# Mutating a minibinder against ribosomal protein uL18

A binder for this site must cover exposed aromatic and aliphatic side chains while accommodating the charged and polar groups that lie among them. The surface, formed mostly by β-strands and their adjoining loops, belongs to the large ribosomal subunit protein uL18 of Lactobacillus delbrueckii subsp. bulgaricus.

Target sequence: MISKPDKNKLRLKRHRRVRGKISGTAERPRLSVFRSNTNIYAQLIDDVAGVTLASASTLDKSVSKDATKVEQAQAVGKAIAEAGKAKGITEVVFDRGGYIYHGRVKALADAARENGLEF

Starting minibinder, 65 residues: SIEETVERLRQALEEGDYTDEQLIEIAKGFDGFDTERQRRNFVYMVKHAVENKEVEKLLQFFKDQ

A model of the two together, with the target as the first chain:
């Protein structure tokens, strides 16, 4: 046979299912959100290395328990943006983690953007 | 329970012989995740907490479930 057959044509041709799957790198990490009933956790993930480059959550001392849940989510968004910037990260890929882009998830993302993360 | 799953992940991480895919398989022991992406994100949360010695803080995050 010739050196290499045309091997990828079949897998990729129609199959788009996983094509939009979001993935982070060290230069453009994945901003990932995990939400519980009372808490929210943000990570900047490098999916290539399989590590979390930075994290912030409602359990951080900088997040007031007296604030509303939306305000707490905003504080987490600011904190993850600041942690990312401290590591030289400005561009991210947002992954809402299967949550609807609304409420606390939206508040976190908007605050992260307002505080310097680009996505 | 999620506490048991975190502990199993902690033990696997301390042994150091597990791939991310094997760690995600351990995370299937907690059936409260809806997607593979959520399980992977959870594994990364635990890895980060173990590395930074913050596992108790992470467990507190989940106690209000």
């Amino acid at each position: 046979m010739i050196s290499k057959p045309d091997k990828n044509k079949l897998r990729l041709k129609r199959h788009r299912r996983v094509r939009g799957k979001i993935s982070g790198t060290a230069e453009r990490p994945r901003l990932s959100v995990f939400r519980s009933n009372t808490n929210i956790y943000a990570q900047l993930i490098d999916d290539v290395a399989g590590v979390t480059l930075a994290s912030a959550s409602t359990l951080d001392k900088s997040v007031s328990k007296d604030a509303t849940k939306v305000e707490q989510a905003q504080a987490v968004g600011k904190a993850i943006a600041e942690a990312g910037k401290a590591k030289g990260i400005t561009e991210v890929v947002f992954d809402r983690g299967g949550y609807i882009y609304h409420g606390r998830v939206k508040a976190l993302a908007d605050a992260a953007r307002e505080n310097g993360l680009e996505f | 329970s999620i506490e048991e799953t975190v502990e199993r992940l902690r033990q696997a991480l301390e042994e150091g012989d597990y791939t991310d895919e094997q760690l995600i398989e351990i995370a299937k022991g907690f059936d409260g995740f809806d997607t593979e992406r959520q399980r992977r994100n959870f594994v990364y949360m635990v890895k980060h907490a173990v590395e930074n010695k913050e596992v108790e803080k992470l467990l507190q995050f989940f106690k209000d479930q």

All structures and outcomes here are computed, and none has been confirmed by experiment. In each round, a script mutates the working design, meaning the best sequence so far, and the variant is compared with it. Target residues are always labelled as such; all others belong to the binder.

## Helix 3 and the C-terminal contacts

Round 1 introduces Y44H in helix 3, where the tyrosine rests against target I45 and G50. Compared with the working design, the variant's predicted binding is judged far worse. The model cannot place it reliably on the target. The smaller, more polar imidazole may lack the reach to cover this patch, and Y44 stays.

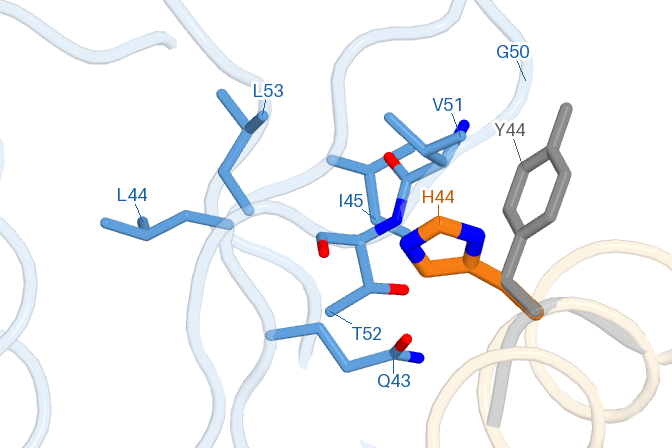
Y44H is overlaid on the earlier design's pose near target I45, G50 and T52, with the old side chain gray, the new one orange and target residues blue. Each close-up shows one of several predicted models, with close polar atoms joined by dashes; the description keeps to bonds found in a majority of the models.

Round 2 combines R37V and F61W. In helix 3, R37 forms a salt bridge with target D95, hydrogen-bonds to the backbone of target I22 and lies against target R30. In helix 4, F61 contacts target F34, N39, I40, Y41 and S57. With both mutations, binding is expected to fall sharply. No dependable pose emerges, and the pair is dropped. Lost polar bonds or crowding by the indole could be responsible, but their effects cannot be separated.

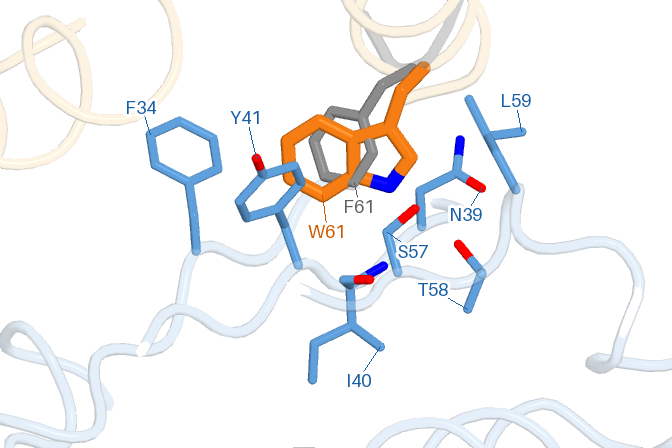
F61W is overlaid on the earlier design's pose among target F34, N39, Y41 and S57.

Round 3 makes K47W, replacing a helix 3 lysine that hydrogen-bonds to the backbone of target G50. This binder is predicted to bind about as avidly as the working design, which is retained. W47 only grazes target V51, while binder T5 picks up a bond to the target G50 backbone, possibly compensating for the lysine.

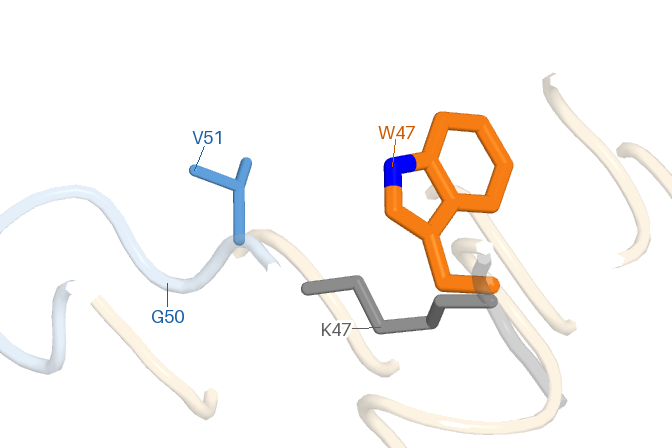
K47W is shown beside target G50 and V51.

Round 4 pairs Q38Y with K47L, changing helix 3 residues that bond to the backbone at target G97 and G50, respectively. Per the model, the pair probably lowers affinity, and it is discarded. The pose is too uncertain to interpret. Because K47 has already been replaced without evident cost, Q38Y is a plausible cause, although neither mutation is isolated.

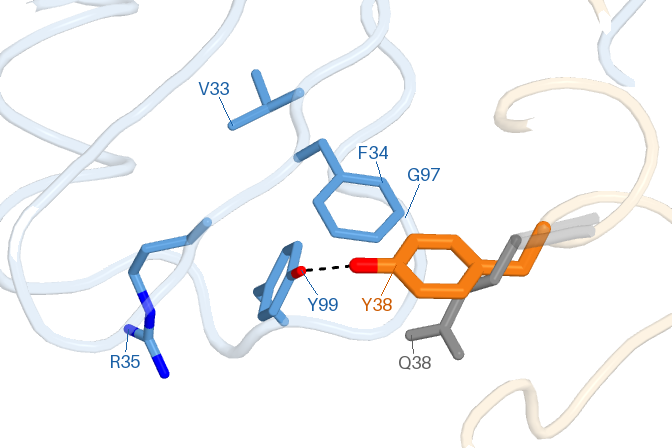
Q38Y is shown near target F34, G97 and Y99.

Round 5 places D64S in the C-terminal loop, where the aspartate touches and hydrogen-bonds to target T38. In this variant, the modelled interaction is essentially preserved. S64 bonds to target N39 and, through its backbone, to target T38, while Q38 loses its bond to target G97. Another small polar residue apparently serves here, but without a gain D64 remains.

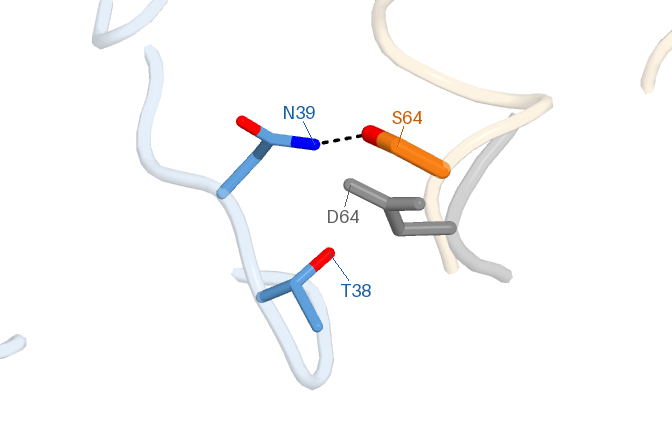
D64S is shown next to target T38 and N39.

## Helix 4 against the aromatic patch and neighbouring loop

Round 6 tests F61L. The phenylalanine lies among target F34, N39, I40, Y41 and S57, and its backbone bonds to target N39. On evaluation, this binder is predicted to bind more strongly, and F61L enters the working design. L61 sits against target N39, Y41 and L59, with a backbone bond to target S36. D64 gains a backbone bond to target N37, while M45 loses contact with target Q43. The smaller side chain may let the binder's C-terminal end settle more closely on the target loop.

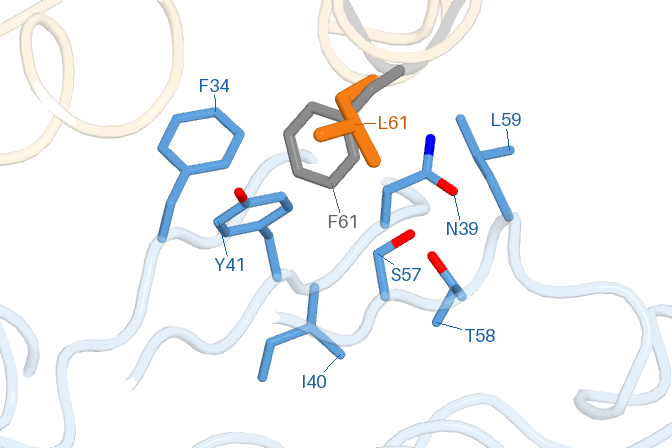
F61L is shown among target F34, N39, Y41 and L59.

Round 7 combines I2V and K57E. I2, in helix 1, has no persistent target contact; K57, in helix 4, leans on target L59 and forms a salt bridge with target D60. Against the working design, predicted binding is judged roughly equivalent, and neither mutation is kept. V2 likewise makes no lasting contact, and E57 merely brushes target L59. The contacts do not explain why losing the salt bridge costs so little.

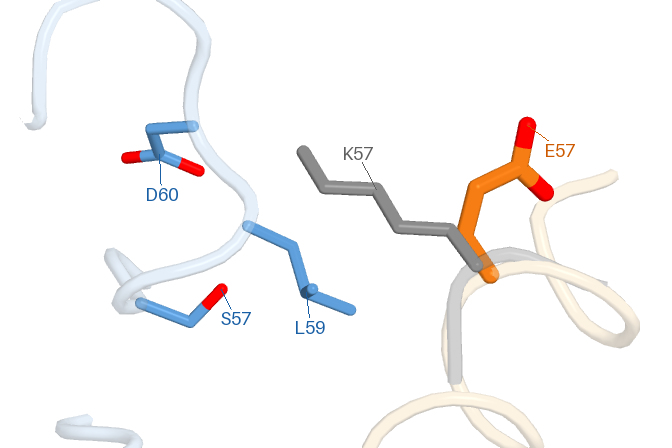
K57E is shown near target S57, L59 and D60.

Round 8 applies K57F to the same lysine beside target L59 and D60. With this mutation, binding is expected to decrease, so K57 stays. F57 scarcely reaches target L59, although R37 gains packing against target D95. The ring seems to offer little in exchange for lysine's contacts, but the lost salt bridge alone cannot explain the difference from round 7.

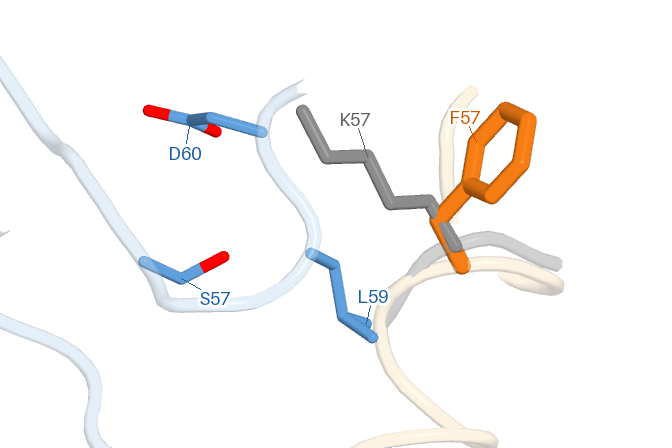
K57F is shown beside target S57, L59 and D60.

## The charged patch and the strand surface

Round 9 introduces R37M. The arginine bonds to target D95 and the target I22 backbone, but also presses against the positively charged target R30. According to the prediction, the methionine variant should bind more avidly, and it becomes the working design. M37 rests on target D95, while N41 trades its hydrogen bond to target S32 for one to target D95. A long, neutral side chain probably relieves enough charge repulsion to outweigh the lost salt bridge.

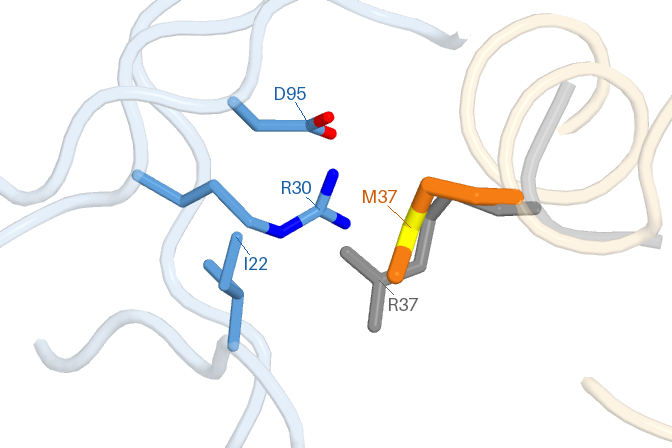
R37M is shown among target I22, R30 and D95.

Round 10 makes F33L in a loop and F62Y in helix 4; both phenylalanines contact target F34. Per the model, the pair probably lowers affinity, and it is not retained. L33 loses steady contact, Y62 stays on target F34, and N41 regains its bond to target S32. Reduced coverage of the target ring is a plausible cause, though a penalty from the tyrosine hydroxyl cannot be excluded.

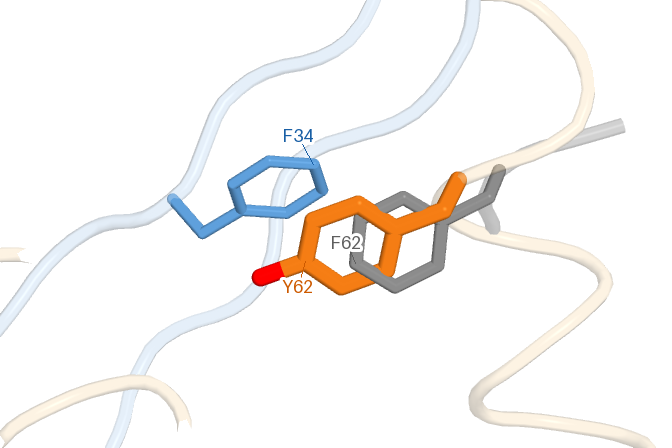
F62Y is shown with target F34.

Round 11 combines M37E and Y44D. M37 touches target D95, while Y44 covers target I45 and G50 and bonds through its backbone to target T52. In this variant, the computed interaction is greatly weakened. There is no reliable pose, and both mutations are dropped. Glutamate may be repelled by target D95, and a short, charged aspartate may be ill suited to covering target I45; either could contribute.

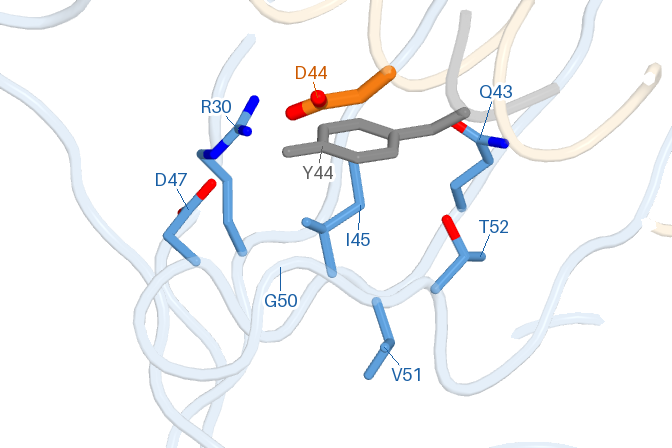
Y44D is shown near target I45, D47, G50 and T52.

Round 12 tests H48W in helix 3, where histidine contacts target T52 and hydrogen-bonds to target S55. On evaluation, this binder is predicted to bind about as strongly as the working design, so H48 remains. W48 keeps both interactions and extends over target L53 and A54. The indole seems to reproduce histidine's role, with no net benefit from its extra surface.

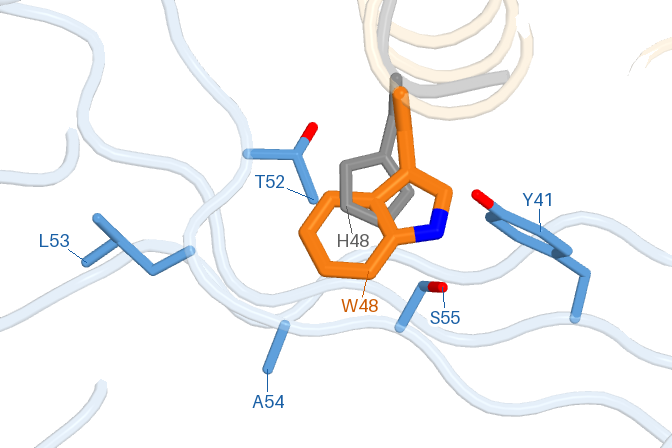
H48W is shown along target T52, L53, A54 and S55.

Round 13 makes H48A, again replacing the ring that meets target T52 and S55. Set against the working design, its predicted binding is judged worse, and it is discarded. A48 still touches target T52 but has no bond to target S55; M45 regains contact with target Q43. Together with round 12, this suggests that a ring capable of hydrogen bonding is useful here.

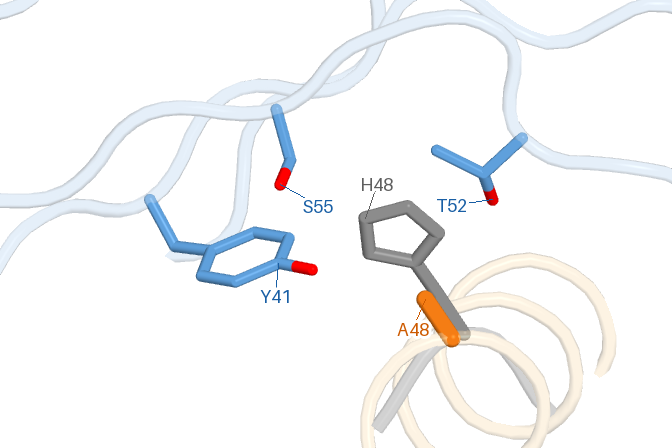
H48A is shown near target Y41, T52 and S55.

Round 14 pairs Y44R with F62L. Y44 lies on target I45 and G50 with a backbone bond to target T52, and F62 meets target F34. Once both mutations are made, binding is expected to increase, and both join the working design. R44 spans target I45, G50 and V51 and bonds to the target G50 backbone, a bond that K47 loses. L62 remains on target F34.

Elsewhere, N41 recovers its bond to target S32, D64 gains a backbone bond to target S36, and L61 exchanges its contacts with target S36 and L59 for one with target F34. Arginine may help by combining packing with hydrogen bonding, and leucine by letting helix 4 repack, but neither can be credited separately.

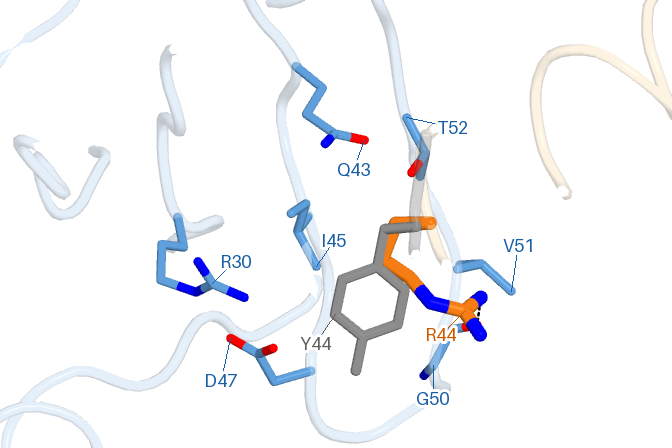
Y44R is shown among target I45, D47, G50 and V51.

Round 15 introduces R44K where arginine covers target I45, G50 and V51 and bonds to the target backbone. The lysine variant is predicted to bind far less avidly than the working design. It has no trustworthy pose, and R44 stays. Positive charge alone appears insufficient: tyrosine and arginine share a combination of long reach and a flat end group that histidine, aspartate and lysine lack.

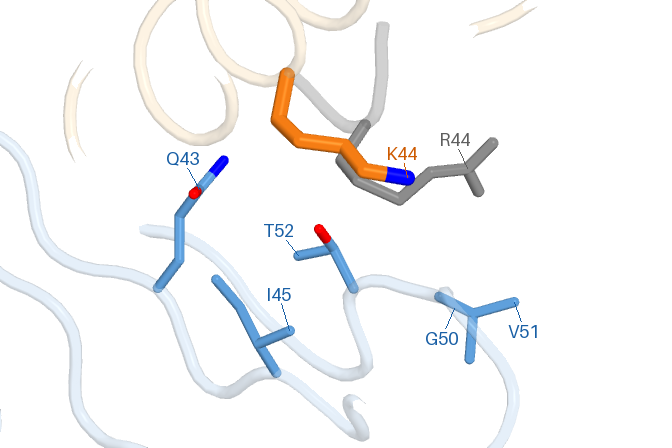
R44K is shown beside target I45, G50 and V51.

## Polar contacts along helices 3 and 4

Round 16 applies K57V to the lysine that touches target L59 and pairs with target D60. Per the model, it probably lowers affinity substantially, and it is dropped. V57 makes only glancing contact with target L59, and D64 loses its hold on target S36. M37 gains contact with target K21, as L61 does with target N39 and L59. Losing the lysine may shift helix 4 and disturb the loop that follows.

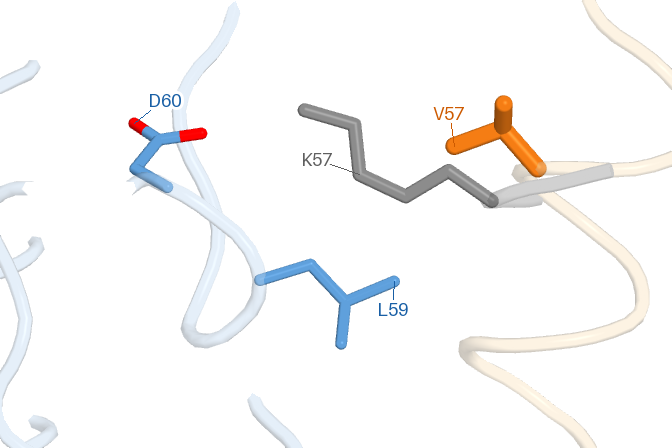
K57V is shown next to target L59 and D60.

Round 17 makes N41L in helix 3. The asparagine hydrogen-bonds to target R30 and S32, and its backbone to target Q43. In this variant, the predicted interaction is severely weakened, and N41 is kept. No credible pose is found. Leucine is similar in size but cannot form the amide's bonds, so it probably leaves polar target groups covered and unpartnered.

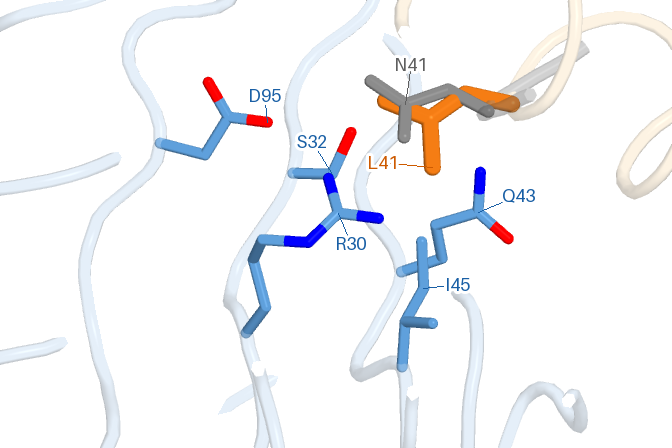
N41L is overlaid on the earlier design's pose near target R30, S32 and Q43.

Round 18 tests K57E alone, at the lysine contacting target L59 and D60. On evaluation, this binder is predicted to bind far more weakly, and it is set aside. E57 hardly meets target L59, and D64 loses interactions with target S36 and N37 while gaining a backbone bond to target T38. M45 and L61 regain contact with target Q43 and L59, respectively. Repulsion from target D60 is plausible, but the contrast with round 7 suggests that the cost depends on the surrounding sequence, which differs at binder positions 2, 37, 44 and 62.

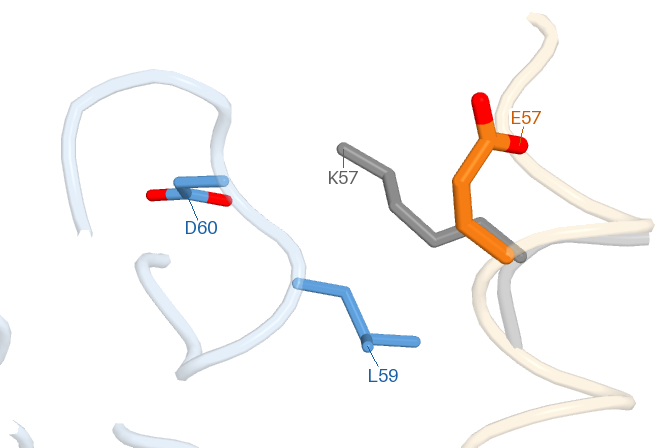
K57E is shown with target L59 and D60.

Round 19 combines M37R and H48W. M37 now rests on target R30, and H48 engages target T52 and S55. Against the working design, predicted binding is judged far worse, and neither mutation is kept. R37 restores the salt bridge to target D95 but again lies near target R30, while W48 repeats its round 12 contacts. R44 loses target V51 and D64 loses contacts with target S36, though L61 adds interactions with target N39 and L59. Rounds 9 and 12 point to renewed repulsion at position 37, without excluding a role for H48W in this background.

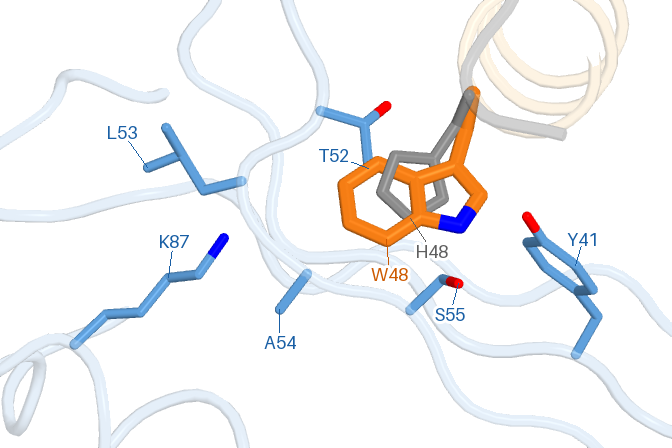
H48W is shown beside target T52, L53, A54 and S55.

## The interface as a whole

The best design carries R37M, Y44R, F61L and F62L. It is predicted to bind far better than the starting sequence, and its interface is modelled with confidence.

Final sequence: SIEETVERLRQALEEGDYTDEQLIEIAKGFDGFDTEMQRRNFVRMVKHAVENKEVEKLLQLLKDQ

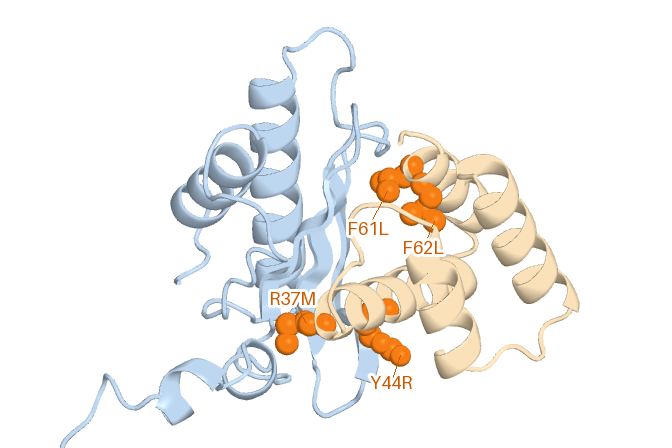
The final complex is shown with the target pale blue, the binder pale orange and the side chains that differ from the start as orange spheres.

Along helix 3, the predictions favor a neutral, flexible side chain such as methionine at position 37, beside target R30 and D95, and asparagine at 41 to bond with target R30 and S32. Position 44 suits a long residue with a flat end that covers target I45 and G50; arginine serves best when accompanied by L62. Position 48 suits a ring that can hydrogen-bond to target S55, with no advantage for tryptophan over histidine.

Around target F34 and Y41, the predictions favor a hydrophobic group of F33, M45, L61 and L62, although M45 is never varied and only position 61 isolates a preference for leucine over phenylalanine. At the edges, they favor lysine at 57 opposite target D60 and a small polar residue at 64 against the target loop from S36 to N39, while Q38 supplies a bond to the target G97 backbone.

The predictions disfavor arginine at 37, leucine at 41, histidine or lysine at 44, alanine at 48, and replacing K57 in the final background. Acidic residues at 37 and 44 also fare poorly when introduced together. Larger aromatic side chains bring no predicted gain wherever they are tried, so matching local shape, charge and hydrogen bonding appears more useful on this surface than adding bulk.